Client: The target is an antitoxin epsilon/PezA domain-containing protein from Fusobacterium, or possibly one domain of it.

Its sequence is: MDSLYEVSQINEVNREGAAQILAKYRRYKENNNLKDGDNLVLDELENELVILYNSAFHPKTIKEAEKNENQLKLLHKIINKLTERK

The starting minibinder, 83 residues long, is: SMSLDEFKDLAIEIIDRVLEKNGVPDIGIEISLLLQVGRSYDEVKDEYGDDADEYDVYEEVLKNLRKALAEAIREAKRERRRQ

The predicted pose of the binder on its target:
């Protein structure tokens, strides 16, 4: 059984990371005058970030928390690619 | 051996190169394909198990990416003809 304390530490880092990336993405939208609904792919991306942020309240195993960490890293690369190209 | 982070960078490079070569670079297509790569990795990893050879997982994900890329390119070229 995974340590609940260890899982909680990973989840806190993931939540903070997701919040930072979500804020970066939302700032990008504001700077480019983009609204919800303007681009469905971008709406999906934001939804994935919100889901990841919220999921940090629920994972009970290190495997689940690490899956969230992997997703966070991917979304970070995607957001960087988006903001660097525009 | 290649880390997952390095594999993600490889996937990004493959998508960029193939879309550019086919004349259909598009950030929305790239984002959609990268999200699919992430889901594919999770699905394949869960199916193969934690003790699977990491390169077998990567190979299956790349196979899935190739199919998704071909479909995205066909769709993108159809859209260009309508414009």
């Amino acid at each position: 059984m995974d340590s609940l304390y260890e899982v909680s530490q990973i989840n806190e880092v993931n939540r903070e990371g997701a919040a930072q990336i979500l804020a970066k993405y939302r700032r990008y939208k504001e700077n480019n005058n983009l609204k919800d609904g303007d681009n469905l792919v971008l709406d999906e991306l934001e939804n994935e970030l919100v889901i990841l942020y919220n999921s940090a309240f629920h994972p009970k195993t290190i495997k689940e928390a690490e899956k969230n960490e992997n997703q966070l890293k991917l979304l970070h690369k995607i957001i960087n690619k988006l903001t660097e190209r525009k | 051996s290649m880390s997952l982070d390095e594999f993600k960078d490889l996937a990004i490079e493959i998508i960029d190169r193939v879309l550019e070569k086919n004349g259909v670079p598009d950030i929305g297509i790239e984002i959609s394909l990268l999200l699919q790569v992430g889901r594919s990795y999770d699905e394949v990893k869960d199916e193969y198990g934690d003790d699977a050879d990491e390169y077998d997982v990567y190979e299956e994900v790349l196979k899935n990416l190739r199919k998704a890329l071909a479909e995205a390119i066909r769709e993108a070229k159809r859209e260009r003809r309508r414009q």

What is the site like?

Consultant: It is mostly helical. The target's Val41, Leu45, Leu74, Ile78 and Leu82 offer a hydrophobic surface, accompanied by Glu44 and a run of basic residues: Lys63, Lys67, Lys73, Lys77, Lys81 and Arg85. The binder meets it mainly with its first two helices. All structures and effects on binding here are computed with a model rather than measured.

Client: The first round is Asp9Lys, in binder helix 1, where the aspartate forms a salt bridge with target Lys77. What happens?

Consultant: Predicted binding is greatly reduced, and the binder can no longer be placed reliably. Reversing the charge probably turns attraction to Lys77 into repulsion. The starting design stays.

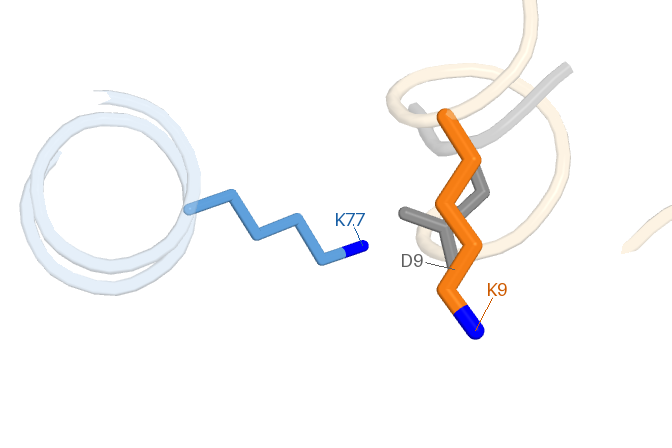
Asp9Lys beside target Lys77, with the old side chain gray, the new one orange and target residues blue. These views use one predicted model apiece and draw its polar contacts as dashes; the discussion ignores those that don't recur across predictions.

Client: What about Ser32Ala in helix 2? The serine only grazes target Val41.

Consultant: This is expected to enhance affinity. Alanine rests against Val41, and a methyl group likely suits that nonpolar neighbor better than a hydroxyl, which needs water or a hydrogen-bond partner. This becomes the best design so far.

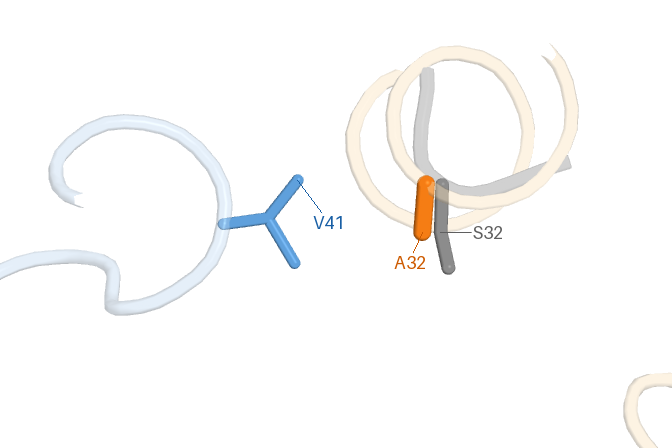
Ser32Ala next to target Val41.

Client: Asp46, also in helix 2, pairs with target Lys67. How does Asp46Asn fare?

Consultant: Predicted binding is reduced, so the change is dropped. Asparagine finds no lasting partner, and binder Leu35 loses contact with target Leu45. Since the amide is close to aspartate in size, the missing charge is the likely cause.

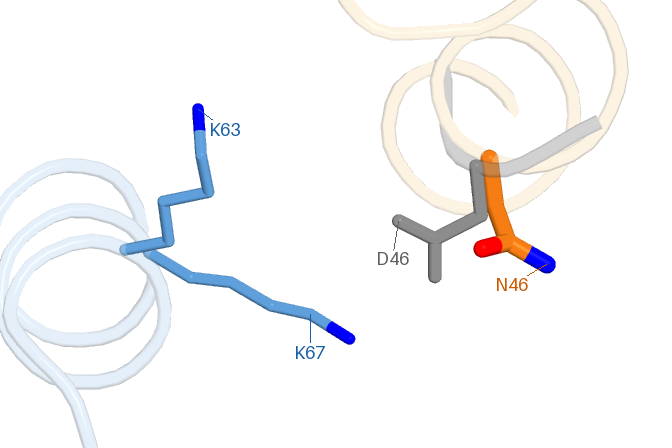
Asp46Asn with target Lys63 and Lys67.

Client: The next round combines Asp9Tyr and Ile27Ala. Asp9 bridges to target Lys77, while Ile27, in helix 2, lies against target Lys81, Leu82 and Arg85.

Consultant: Together they are expected to reduce affinity sharply, and neither is kept. No dependable bound arrangement emerges. Losing the salt bridge, shrinking a hydrophobic side chain, or both could be responsible.

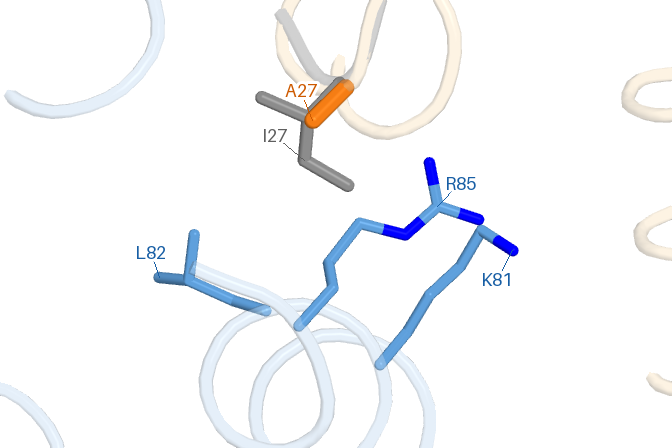
Ile27Ala, overlaid on the earlier design's pose, with target Lys81, Leu82 and Arg85.

Client: And Glu30Leu with Ala32Gly, both in helix 2? Glu30 leans on target Lys81 and forms a salt bridge with it, and Ala32 touches target Val41.

Consultant: Predicted binding falls steeply, and the pair is set aside. The binder's placement is uncertain. Leucine cannot pair with a charge, while glycine removes a methyl group and tends to loosen helices, so either change could do harm.

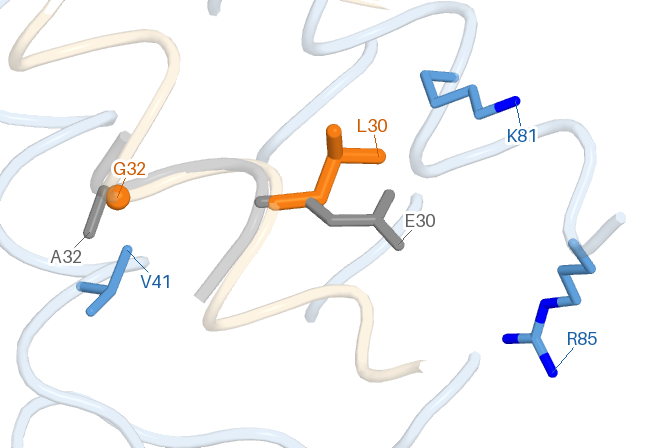
Glu30Leu and Ala32Gly with target Val41, Lys81 and Arg85.

Client: What does Ile27Trp do alone, replacing the isoleucine that contacts target Lys81, Leu82 and Arg85?

Consultant: It is expected to reduce affinity greatly, so Ile27 remains. Tryptophan still meets Leu82 and Arg85 and reaches target Leu42, but gives up Lys81. The large, rigid ring may fit this space less well than isoleucine does.

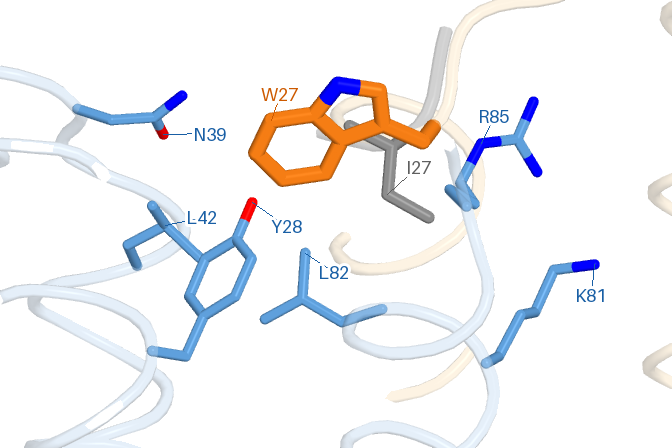
Ile27Trp among target residues including Leu42, Lys81, Leu82 and Arg85.

Client: Asp16 in helix 1 makes a salt bridge with target Lys81. What comes of Asp16Glu?

Consultant: Predicted binding is much reduced, with no trustworthy model of the complex, and Asp16 stays. The charge is the same, so the extra methylene may misplace the carboxylate, though there are no contacts to confirm that.

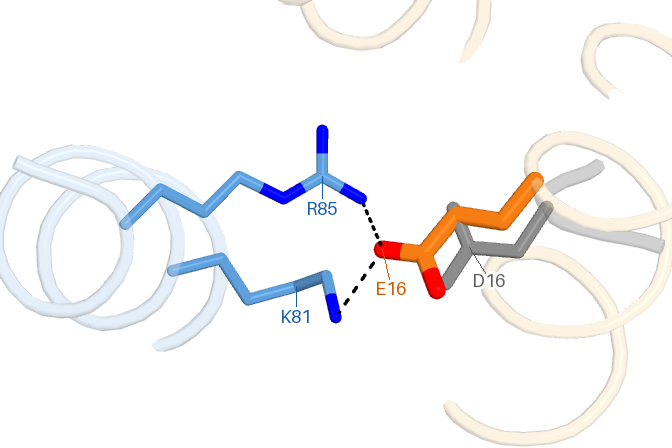
Asp16Glu near target Lys81 and Arg85.

Client: Next is Lys8Ile in helix 1. The lysine hydrogen-bonds to the backbone of target Asn70 and lies along target Leu74 and Lys77.

Consultant: Predicted binding is greatly improved. Isoleucine gives up the hydrogen bond but nestles against target Lys73, Leu74 and Lys77. It probably suits the leucine and the hydrocarbon stems of those lysines, while removing a positive charge from a positive neighborhood. The best design so far now carries Lys8Ile and Ser32Ala.

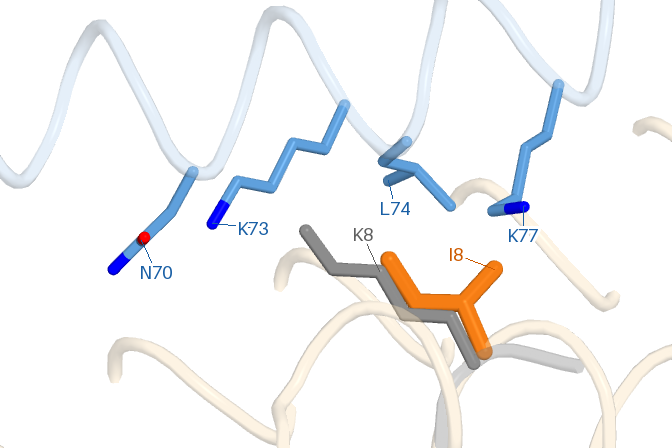
Lys8Ile with target Asn70, Lys73, Leu74 and Lys77.

Client: Leu34 in helix 2 sits against target Ile78. How about Leu34Glu?

Consultant: That is expected to reduce affinity, and it is not kept. Glutamate still touches Ile78 and gains a salt bridge with target Lys81. However, binder Ile27 and Glu30 stop packing against Lys81, Ile27 picks up target Arg85, and binder Asp42 leaves target Lys67. The new bridge apparently cannot repay the disturbed packing and the cost of a charge beside a hydrophobic residue.

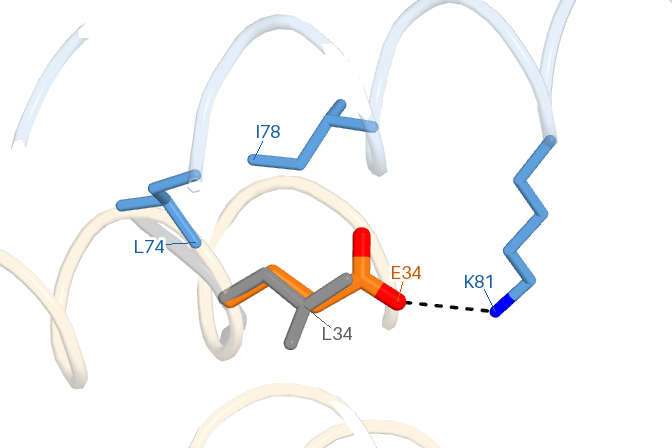
Leu34Glu with target Leu74, Ile78 and Lys81.

Client: Asp5 in helix 1 pairs with target Lys77. Does Asp5Glu make a difference?

Consultant: Predicted binding is essentially unchanged, so Asp5 stays. Glutamate lies against target Lys73 and Lys77 without the salt bridge, and binder Ile27 gains contact with target Arg85. The bridge may be worth little, or the new contacts may offset its loss.

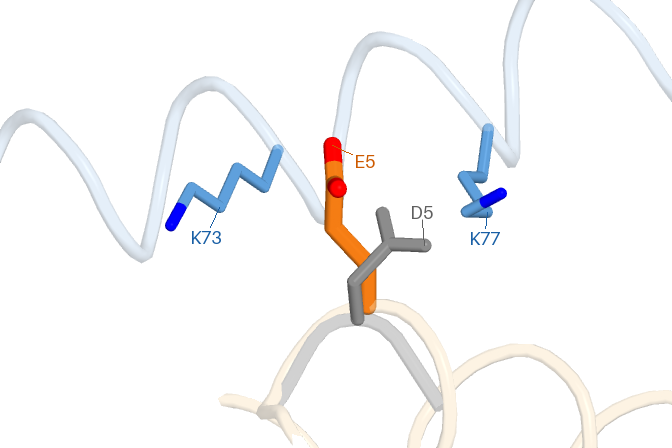
Asp5Glu beside target Lys73 and Lys77.

Client: And Asp5Ser, replacing that same partner of target Lys77?

Consultant: Again predicted binding is about the same, and the change is not adopted. Serine hydrogen-bonds to Lys77, and binder Ile27 again reaches target Arg85. This suggests that position 5 does not need a negative charge.

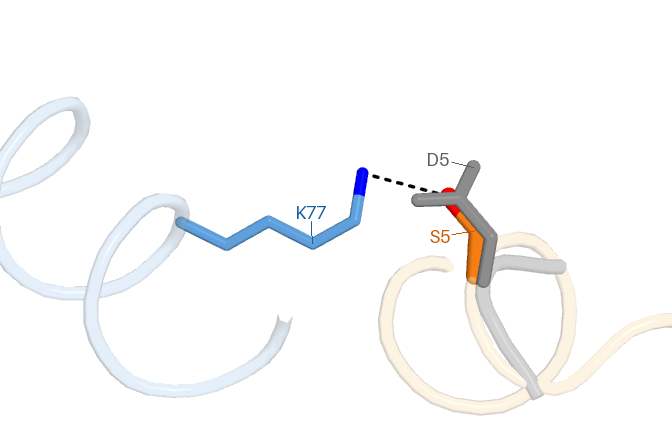
Asp5Ser beside target Lys77.

Client: Back at Leu34 and its contact with target Ile78, what does Leu34Lys give?

Consultant: A large reduction in predicted binding, so leucine remains. Lysine keeps the Ile78 contact but brings its charge close to target Arg85. Binder Glu30 gains a bridge to Arg85, yet it and Ile27 lose their packing against target Lys81, and binder Ile8 loses target Lys73. Either charge seems unwelcome at position 34, with repulsion plausibly making the positive one worse.

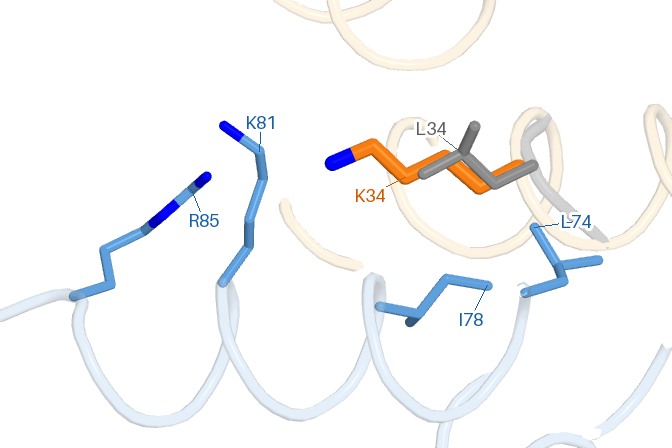
Leu34Lys with target Leu74, Ile78, Lys81 and Arg85.

Client: Another round pairs Asp5Glu with Ala32Gln. Beforehand, Asp5 bridges to target Lys77 and Ala32 rests on target Val41.

Consultant: Predicted binding hardly moves, and neither change is carried forward. Binder Glu5 touches target Lys73, Gln32 maintains the Val41 contact, and binder Asp9 adds packing against Lys77. Since Asp5Glu alone is also neutral, position 32 appears to have room for a longer side chain, whose methylenes may stand in for alanine's methyl.

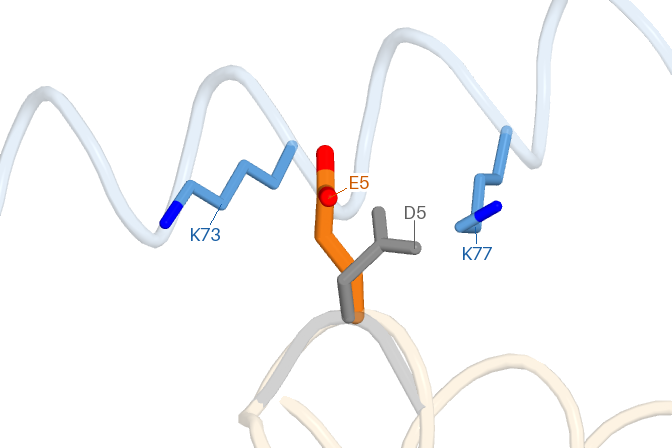
Asp5Glu, from the paired changes, with target Lys73 and Lys77.

Client: What about Leu4Ile with Gly28Asn? Leu4 in helix 1 contacts target Asn70, and Gly28 in helix 2 just brushes target Val41.

Consultant: The pair is expected to enhance affinity, and both changes join the best design so far. Ile4 keeps the Asn70 contact, while Asn28 settles against Val41 and hydrogen-bonds to Asn39 in a target loop. Those added contacts offer a plausible explanation, but neither change appears alone, so the credit cannot be divided.

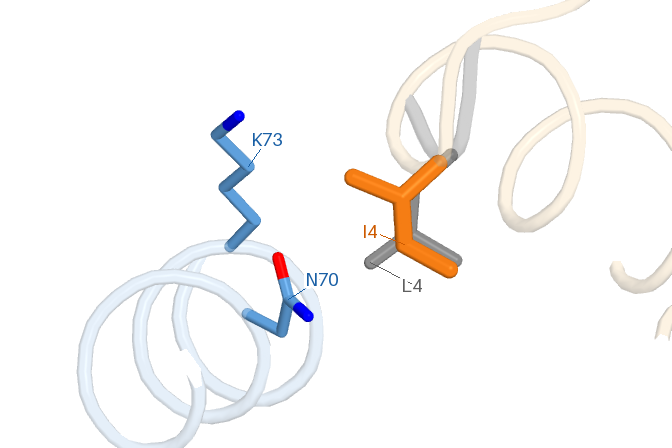
Leu4Ile with target Asn70 and Lys73.

Client: Then come Ile31Met and Leu35Met in helix 2. Ile31 contacts target Val41, Leu45, Ile78 and Leu82, and Leu35 contacts target Glu44, Leu45 and Ile78.

Consultant: Predicted binding is strongly reduced, and both are discarded. Met31 trades Leu45 for target Leu42, and Met35 loses Ile78, although binder Asp46 regains a salt bridge with target Lys67. Flexible methionines may fill this hydrophobic patch less snugly than the branched residues, but their separate effects are unknown.

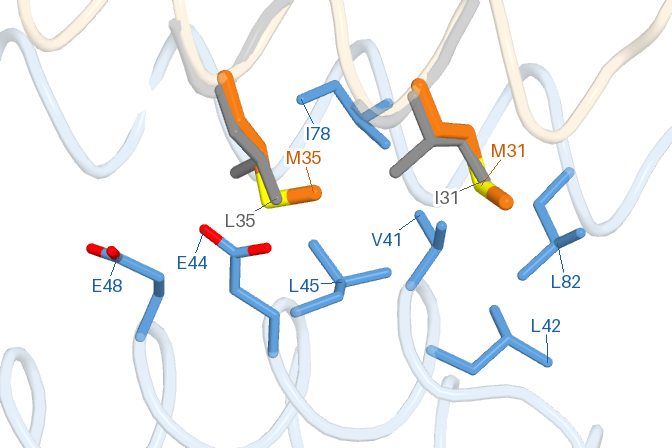
Ile31Met and Leu35Met with target residues including Val41, Leu42, Glu44, Leu45, Ile78 and Leu82.

Client: Asp9 now both lies against target Lys77 and pairs with its charge. How does Asp9Trp do?

Consultant: It leaves predicted binding roughly unchanged, and Asp9 is retained. Tryptophan rests on Lys77, perhaps making up for the lost bridge by covering the lysine's stem. An acid is therefore not essential here, at least in this design. The earlier loss with lysine may reflect repulsion, and the one involving tyrosine may owe much to Ile27Ala.

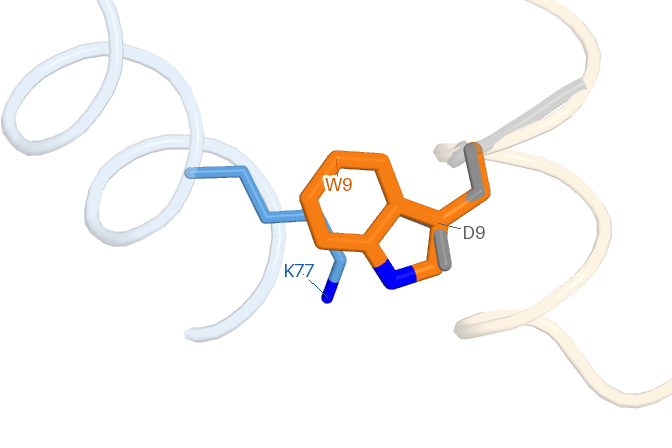
Asp9Trp beside target Lys77.

Client: And Leu34Trp with Asp42Asn, both in helix 2? Leu34 touches target Ile78, and Asp42 touches target Lys67.

Consultant: This combination is expected to reduce affinity substantially, so it is left out. Trp34 contacts Ile78 and target Lys81, Asn42 stays on Lys67, and binder Asp46 bridges to Lys67. Meanwhile, binder Ile27 and Glu30 lose their hold on Lys81, salt bridge included. The bulky ring may crowd them away, though the charge removed at position 42 could also matter.

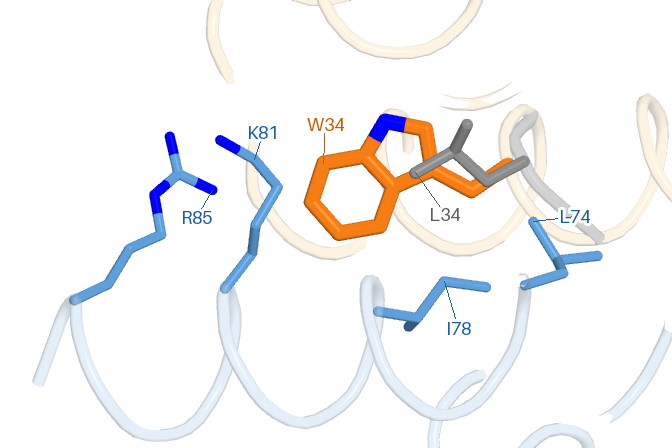
Leu34Trp with target Leu74, Ile78, Lys81 and Arg85.

Client: Which design comes out best overall?

Consultant: The one carrying Leu4Ile, Lys8Ile, Gly28Asn and Ser32Ala. Its predicted binding is greatly improved over the start, and its interface is modelled with confidence.

Its sequence is: SMSIDEFIDLAIEIIDRVLEKNGVPDINIEIALLLQVGRSYDEVKDEYGDDADEYDVYEEVLKNLRKALAEAIREAKRERRRQ

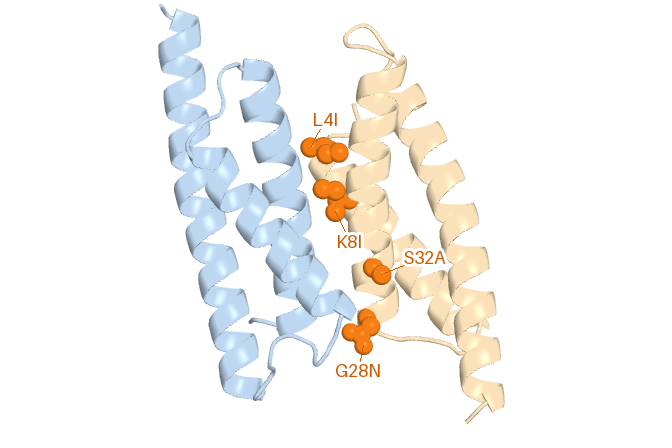
The whole final complex, with the target pale blue, the binder pale orange and the side chains that differ from the start as orange spheres.

Client: So what does this target want from a binder?

Consultant: The predictions favor a center of branched hydrophobic side chains. On helix 2, binder Ile27, Ile31, Leu34 and Leu35 cover the target's Val41, Leu45, Ile78, Leu82 and Lys81. On helix 1, isoleucine at position 8 meets target Leu74 and the neighboring lysines, and gives the largest predicted gain of any single change. Near target Val41, alanine is favored over serine at binder position 32, and Asn28 is favored in combination with Ile4.

Around that center, the predictions favor acids facing the target's lysines, especially binder Asp16 toward Lys81. Binder Glu30 probably helps there too, and aspartate is preferred to asparagine at position 46, although its bridge to target Lys67 comes and goes. Binder positions 5 and 9 are more forgiving.

They argue against a positive charge at binder positions 8, 9 or 34, an acid at 34, a longer acid at 16 and tryptophan at 27. Tryptophan at 34 and methionines at 31 and 35 are also suspect, though seen only in paired changes. Above all, new contacts that come at the expense of the packing around target Lys81 repeatedly accompany weaker predicted binding.